# Fitting a helical minibinder to a DUF1844 protein

How does a small helical protein hold a surface that is partly greasy, partly polar and partly loop? This site on a DUF1844 domain-containing protein from Myxococcota mixes leucines and methionines with helical serines and threonines, several aspartates and a loop rich in proline and glycine. A binder has to cover the hydrocarbon without leaving polar groups stranded away from water.

The target sequence: MSDRDRPETPPTSDPPRKASESSSAPDAEPDAEPDAVDTDNLALGPLDFSTFILSLGSSAMVNLGRMPAPGSTAPSVDLPAAKQIIDILGILEEKTRGNLDDSEEKLIKSLLYDLRVQYVDAQQR

The starting binder, 92 residues long: SRLQRVIEVWAEIHKQFEKYEDLEDLADWLERKAEENADDPELRDYIRRAIRGVRRVARNPRLSYSVKRARVRFILDFLYLNHVFLLLMRSQ

Predicted starting complex, target first:
Amino acid sequence: MSDRDRPETPPTSDPPRKASESSSAPDAEPDAEPDAVDTDNLALGPLDFSTFILSLGSSAMVNLGRMPAPGSTAPSVDLPAAKQIIDILGILEEKTRGNLDDSEEKLIKSLLYDLRVQYVDAQQR
Amino acid sequence: SRLQRVIEVWAEIHKQFEKYEDLEDLADWLERKAEENADDPELRDYIRRAIRGVRRVARNPRLSYSVKRARVRFILDFLYLNHVFLLLMRSQ
């Protein structure tokens, strides 16, 4: 099979910033994943505020005993660690006030509320 | 329950990661695992995200093998934490 059928440049008008970005955003599948530009988080999509907050929230949940740590099926509780992460999220909420979009603001506020309720519940055991 | 099934699938994935030396073989195993869970499209999609991450790491010539293993471990841990946490938040 000859490859002469494709010698010409496709003349699609893309003076593309994409070409300048392809060094950091390879031909990732154009499926539900966002741009995979961060090499430290290749499978996770670009790190944004929501993803960062969710990672802290999941760590708090592990320490609250609500989900097992990775690689385990048995939960365990570490309330001092959970409190530290919840306090970090509280600092982030305060320091970002006025700088979040609606979805980000709803996320951190609902997350803090849920985690604080669960922390109090766990203390009463 | 669906949550318990998801937790058990991820525990198996992590166990298999510890067993597989060749990361491309791990990715091939994960493809079969995704197909086995086609009845849970969200779980399948999370496994497919893991496959993409594992293969991208495996094929990066700038990384030593030990760094590749550490990166894959991080990817699997993060996808597990994200998936299970979102299921828990929805059930609240």

All structures and outcomes here are computed, and no claim about binding has been tested by experiment.

At the start, binder helix 4 supplies most of the contacts. It lies against a helical face of the target, including Leu44, Leu54 and Met61, and against the loop from Arg66 to Thr73. Binder helix 1 also reaches that loop. Each mutant is compared with the parent sequence, meaning the best design up to that point.

## The target loop and the acidic edge

The mutant H14Y+R71L is predicted to bind worse than the parent sequence. On binder helix 1, His14 touches target Gly71, and the larger tyrosine reaches Pro70 as well. On helix 4, leucine cannot keep the salt bridge from Arg71 to target Asp40 and finds no lasting partner. The binder shifts, and its Phe78 leaves target Thr51. The lost charge pair may matter, but the two replacements cannot be separated.

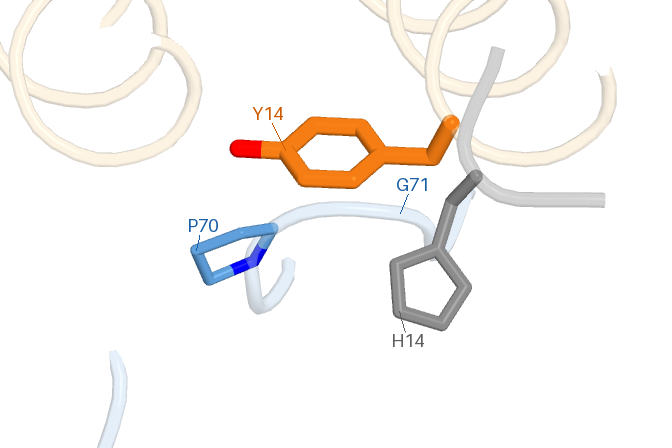
H14Y beside target Pro70 and Gly71, with the old side chain gray, the new one orange and target residues blue. Dashes in these pictures mark polar contacts in a single prediction; only those that persist from model to model count as bonds in the text.

With D77V, the modelled interface deteriorates. Binder Asp77 on helix 4 rests against target Pro70, and so does valine, so the contacts do not explain the result. Valine's weaker preference for helices is one possible cause.

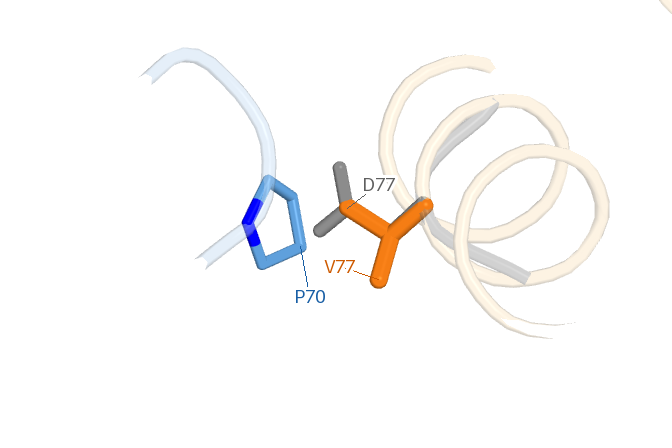
D77V near target Pro70, with the old binder overlaid on the new pose.

H14L+R56K+L86E ranks worse. Leucine at binder position 14 adds target Pro70 to the Gly71 contact. Lys56 on helix 3 reaches target Leu42, where arginine had no regular partner, while position 86 on helix 4 stays clear of the target as either leucine or glutamate. The binder moves, and the added contacts bring no net benefit, though no single replacement can be blamed.

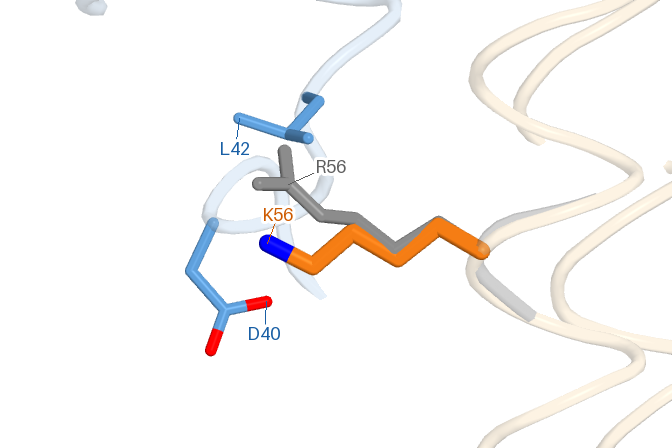
R56K near target Asp40 and Leu42, with the old binder overlaid on the new pose.

## The methionine patch and its neighboring loop

F85A leaves the ranking about where it was. Binder Phe85 on helix 4 spreads across target Leu54, Gly57, Ser58, Met61, Met67 and Leu111, whereas alanine keeps only Leu54, Ser58 and Met61. The binder resettles, loosening contacts with target Ser55, Ala69 and Thr73, while its Met89 moves onto Met61, Ser110 and Leu111. That methionine may make up for the missing ring.

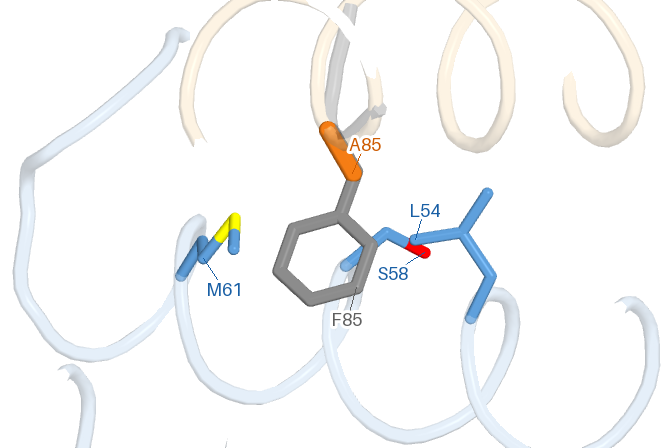
F85A with target Leu54, Ser58 and Met61, the old binder superposed on the new pose.

By the model, R71I+L81F is less likely to bind. Isoleucine at binder position 71 gives up the salt bridge to target Asp40. In the middle of helix 4, Leu81 sits among target Ser58, Met67 and Pro70. Phenylalanine there loses Met67 but gains a backbone hydrogen bond to Ser58. The binder shifts and its Leu79 lets go of target Leu44, with either replacement a possible cause.

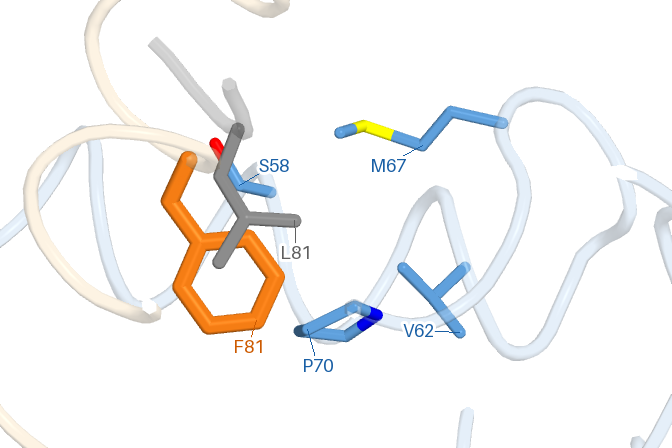
L81F among target Ser58, Val62, Met67 and Pro70.

I7L is expected to hurt badly. Ile7 on binder helix 1 leans against target Pro68 and Thr73, and with leucine the model cannot place the binder reliably. The two side chains are isomers, which suggests that shape matters: isoleucine branches next to the backbone, and leucine one carbon farther out.

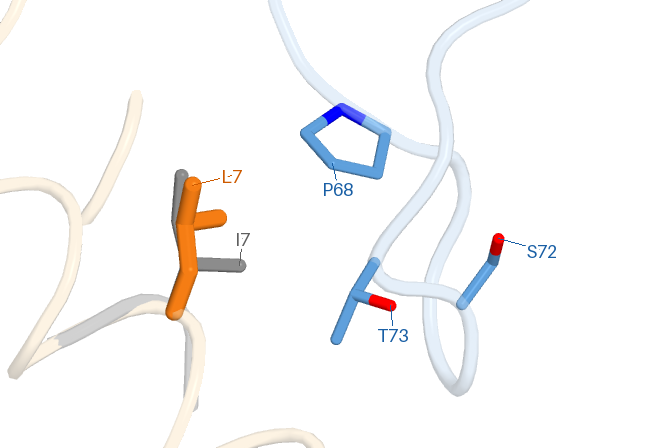
I7L near target Pro68, Ser72 and Thr73, with the mutant laid over the earlier pose.

The triple mutant D77A+Y80F+L88E ranks far worse. In the parent sequence, three helix 4 residues hold the target loop: Asp77 meets Pro70, Tyr80 lies along Met67 to Pro70 and hydrogen-bonds to the Pro68 backbone, and Leu88 covers Met61, Arg66 and Met67. The mutant has no trustworthy bound arrangement. Removing the tyrosine hydroxyl or putting a charge beside the methionines could each be costly, and alanine may contribute too.

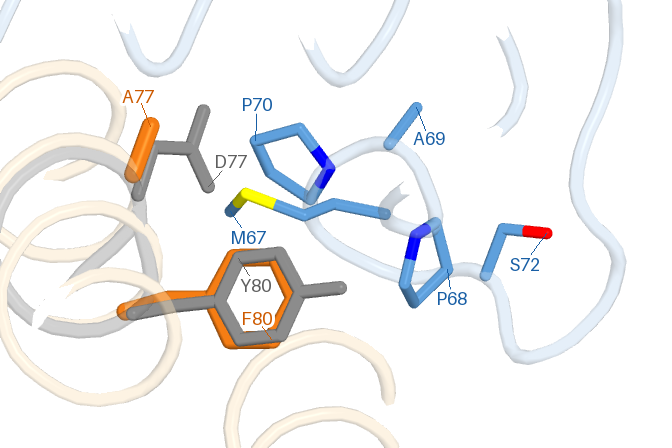
Y80F and D77A beside target Met67, Pro68, Ala69, Pro70 and Ser72.

On its own, L81F is predicted to bind worse. The ring meets the same target residues as binder Leu81, namely Ser58, Met67 and Pro70, but the binder moves and its Phe78 loses target Ser55. This space seems to suit leucine better than a broad, rigid ring, which may also explain part of the R71I+L81F result.

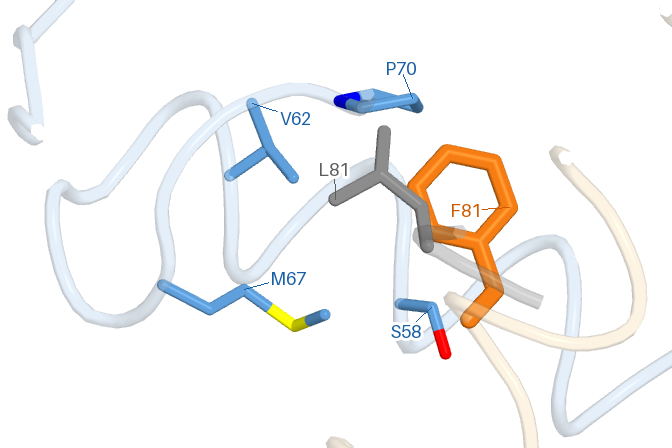
The single replacement L81F with target Ser58, Val62, Met67 and Pro70.

With V84A, the modelled interface improves. Binder position 84 on helix 4 touches target Met67 as either valine or alanine, and the only contact lost is between binder Tyr80 and target Ala69. The contacts offer no clear reason, although alanine is a better helix former and may leave the methionine more room. V84A joins the parent sequence.

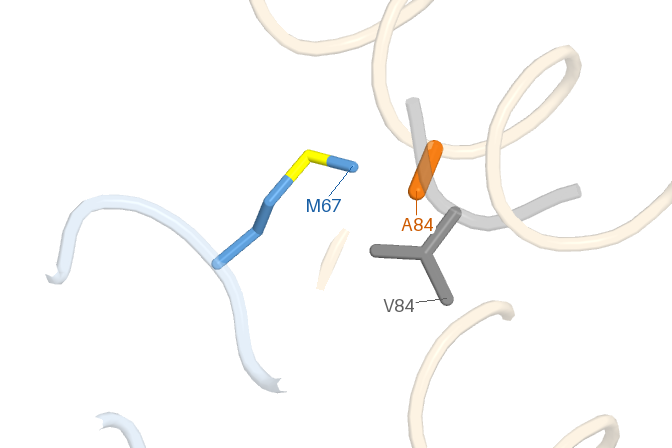
V84A next to target Met67.

I7V makes little difference to the ranking. Valine keeps both contacts of binder Ile7, with target Pro68 and Thr73. It shares isoleucine's branch at the beta carbon, which leucine lacks, so that branch may matter more than length. The parent sequence keeps isoleucine.

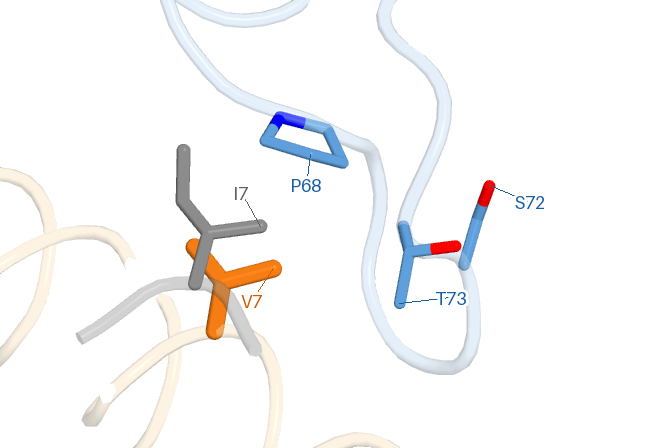
I7V beside target Pro68, Ser72 and Thr73.

F74Y+Y80F+L88F is much less likely to bind, according to the model. All three replacements lie on binder helix 4. They add a hydroxyl where Phe74 meets target Leu44, remove the one linking Tyr80 to the Pro68 backbone, and put a ring where Leu88 meets Met61, Arg66 and Met67. No dependable complex emerges. As in the earlier triple containing Y80F, position 88 also changes, so the missing hydroxyl remains only a suspect.

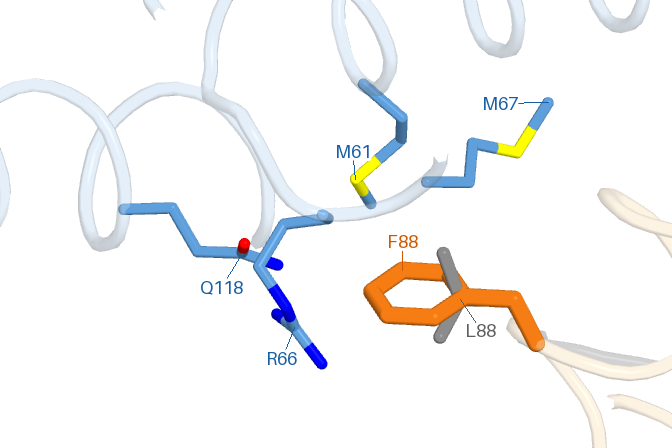
L88F near target Met61, Arg66, Met67 and Gln118, with the mutant laid over the earlier pose.

L81I ranks far worse. In the current parent sequence, binder Leu81 touches target Met67 and Pro70, and isoleucine keeps both while adding Ser58. Yet the binder shifts, and its Phe78 and Leu79 both lose target Leu44. Together with L81F, this suggests that leucine's particular shape helps seat helix 4.

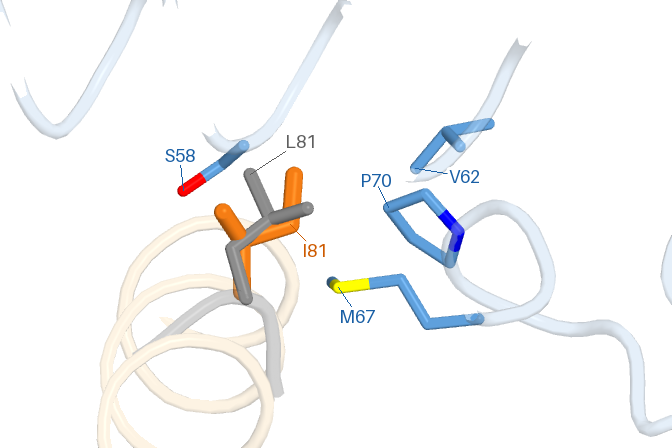
L81I among target Ser58, Val62, Met67 and Pro70.

The modelled interface deteriorates sharply with G53P+R62Q+Y80H. Binder Gly53 on helix 3 only grazes target Ala43, and Arg62, in a binder loop, has no persistent partner. Tyr80 holds target Pro68 and Pro70, but the mutant's placement is too uncertain to read new contacts. Histidine may be too short for the hydrogen bond to Pro68, and proline could independently distort helix 3.

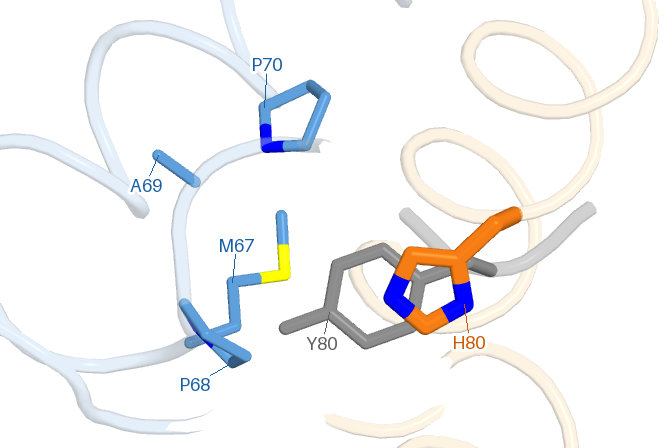
Y80H beside target Met67, Pro68, Ala69 and Pro70.

## The helical face and the loop across from it

W10F+F78A is predicted to bind better. Position 10 on binder helix 1 makes no sustained target contact with either ring. On helix 4, Phe78 covers target Leu44 and Thr51, whereas alanine just brushes Leu44. The binder repositions, bringing its Leu79 onto target Ala43 and its Asn82 onto Leu44. Less bulk may let the helix settle more comfortably, though W10F could act from within the binder. Both replacements are carried forward.

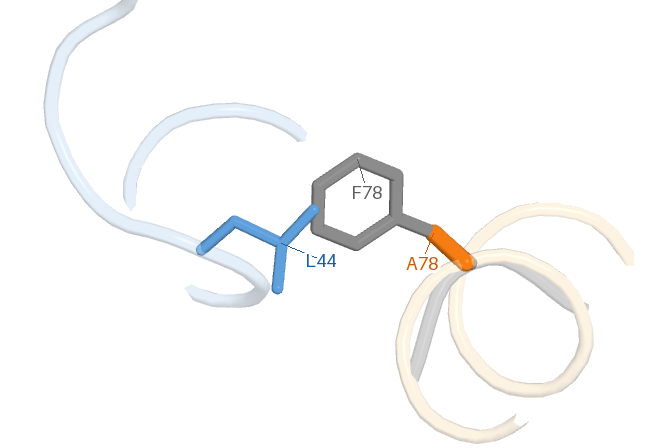
F78A near target Leu44, with the old binder overlaid on the new pose.

Y80R is expected to do serious harm. Binder Tyr80 lays its ring against target Pro68 and Pro70 and hydrogen-bonds to the Pro68 backbone, while arginine leaves the model without a convincing complex. This time position 80 changes alone. The results with phenylalanine, histidine and arginine all fit the idea that the loop favors a ring and a hydroxyl together, although only arginine is tested in isolation.

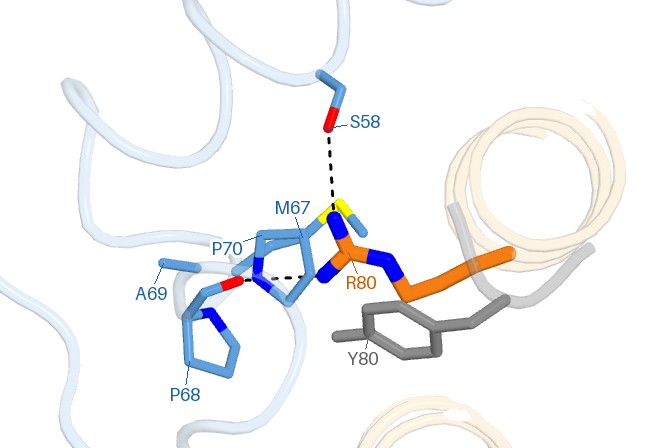
Y80R with target Ser58, Met67, Pro68, Ala69 and Pro70.

R56K+R71K+N82R ranks better. On helix 4, binder Asn82 touches only target Leu44. Arginine extends along Leu44, Thr51 and Leu54 and hydrogen-bonds to Ser55 and the Thr51 backbone, so its hydrocarbon stem and polar tip suit this mixed surface. Binder Ala78 also closes in on Leu44.

At binder position 56, arginine now has a salt bridge to target Asp35 and a contact with Leu42, which lysine trades for a contact with Asp38. Binder Arg71 no longer has a stable partner, and lysine there skims target Thr39. N82R is a plausible contributor, but it is not tested alone. All three enter the parent sequence.

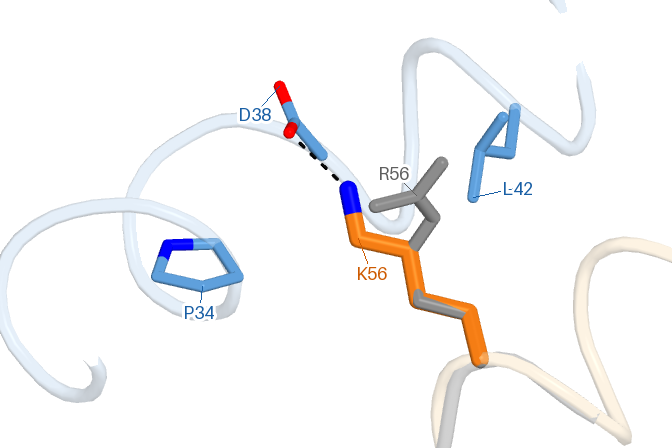
R56K near target Pro34, Asp38 and Leu42, with the old binder superposed on the new pose.

H14L+K56N+F85Y is predicted to bind about as well as the parent sequence. Binder Leu14 again adds target Pro70, Asn56 touches Leu42 instead of Asp38, and Tyr85 keeps all of phenylalanine's neighbors. Binder Arg82 loses Leu54 and its hydrogen bonds to Thr51 and Ser55, but gains one to the Leu44 backbone. Gains and losses may cancel, or that particular network may be dispensable. These replacements are not kept.

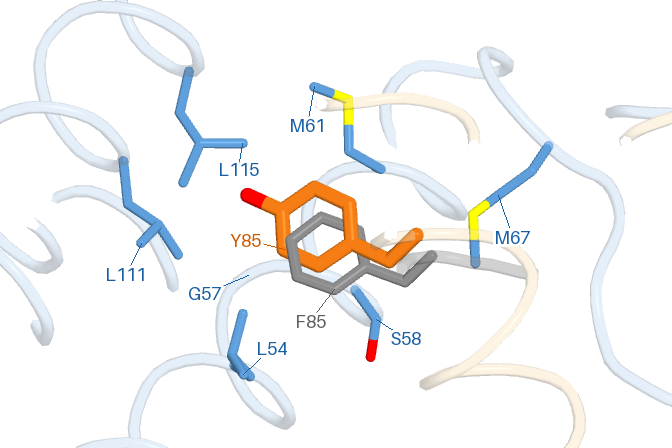
F85Y among target Leu54, Gly57, Ser58, Met61, Met67, Leu111 and Leu115.

## What the target asks of a binder

The best design carries W10F+R56K+R71K+F78A+N82R+V84A. It ranks far better than the start, and its interface is predicted with confidence.

Its sequence: SRLQRVIEVFAEIHKQFEKYEDLEDLADWLERKAEENADDPELRDYIRRAIRGVRKVARNPRLSYSVKRAKVRFILDALYLRHAFLLLMRSQ

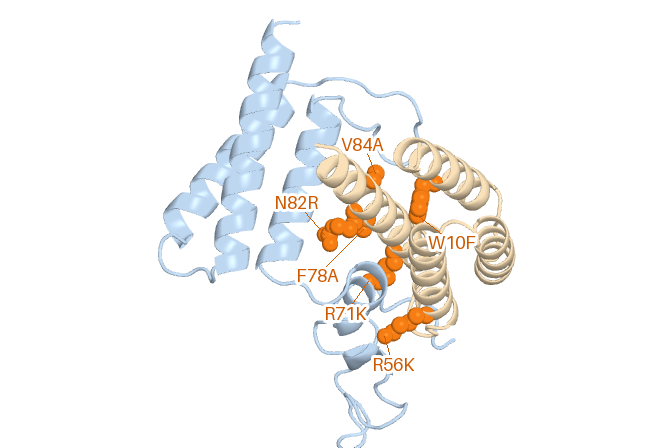
The final complex, with the target pale blue, the binder pale orange and side chains that differ from the start as orange spheres.

The predictions favor a binder whose helix 4 fits closely against the target loop. They prefer tyrosine at binder position 80, against target Pro68 and Pro70, and leucine at 81, among Ser58, Met67 and Pro70. A beta-branched isoleucine or valine at binder position 7 suits target Pro68 and Thr73. Aspartate beats valine at 77, and alanine beats valine at 84.

On the target's helical face, the favored design pairs a small residue at binder position 78 with a long, polar-tipped arginine at 82, though each arrives with other replacements. Binder Phe85 covers the hydrophobic patch around target Met61, yet that position appears to accept alanine or tyrosine. Leucine at 88 is the cautious choice, since its alternatives appear only in mutants with several changes. At the acidic edge, binder Lys56 meets target Asp38 and binder Arg62 pairs with Asp35, but neither contact is shown to be essential.

The predictions argue against replacing binder Tyr80, putting leucine at 7, or putting phenylalanine or isoleucine at 81. Extra hydrophobic contact at position 14 brings no evident gain. On this target, the model appears to reward side chains of the right shape more than added bulk.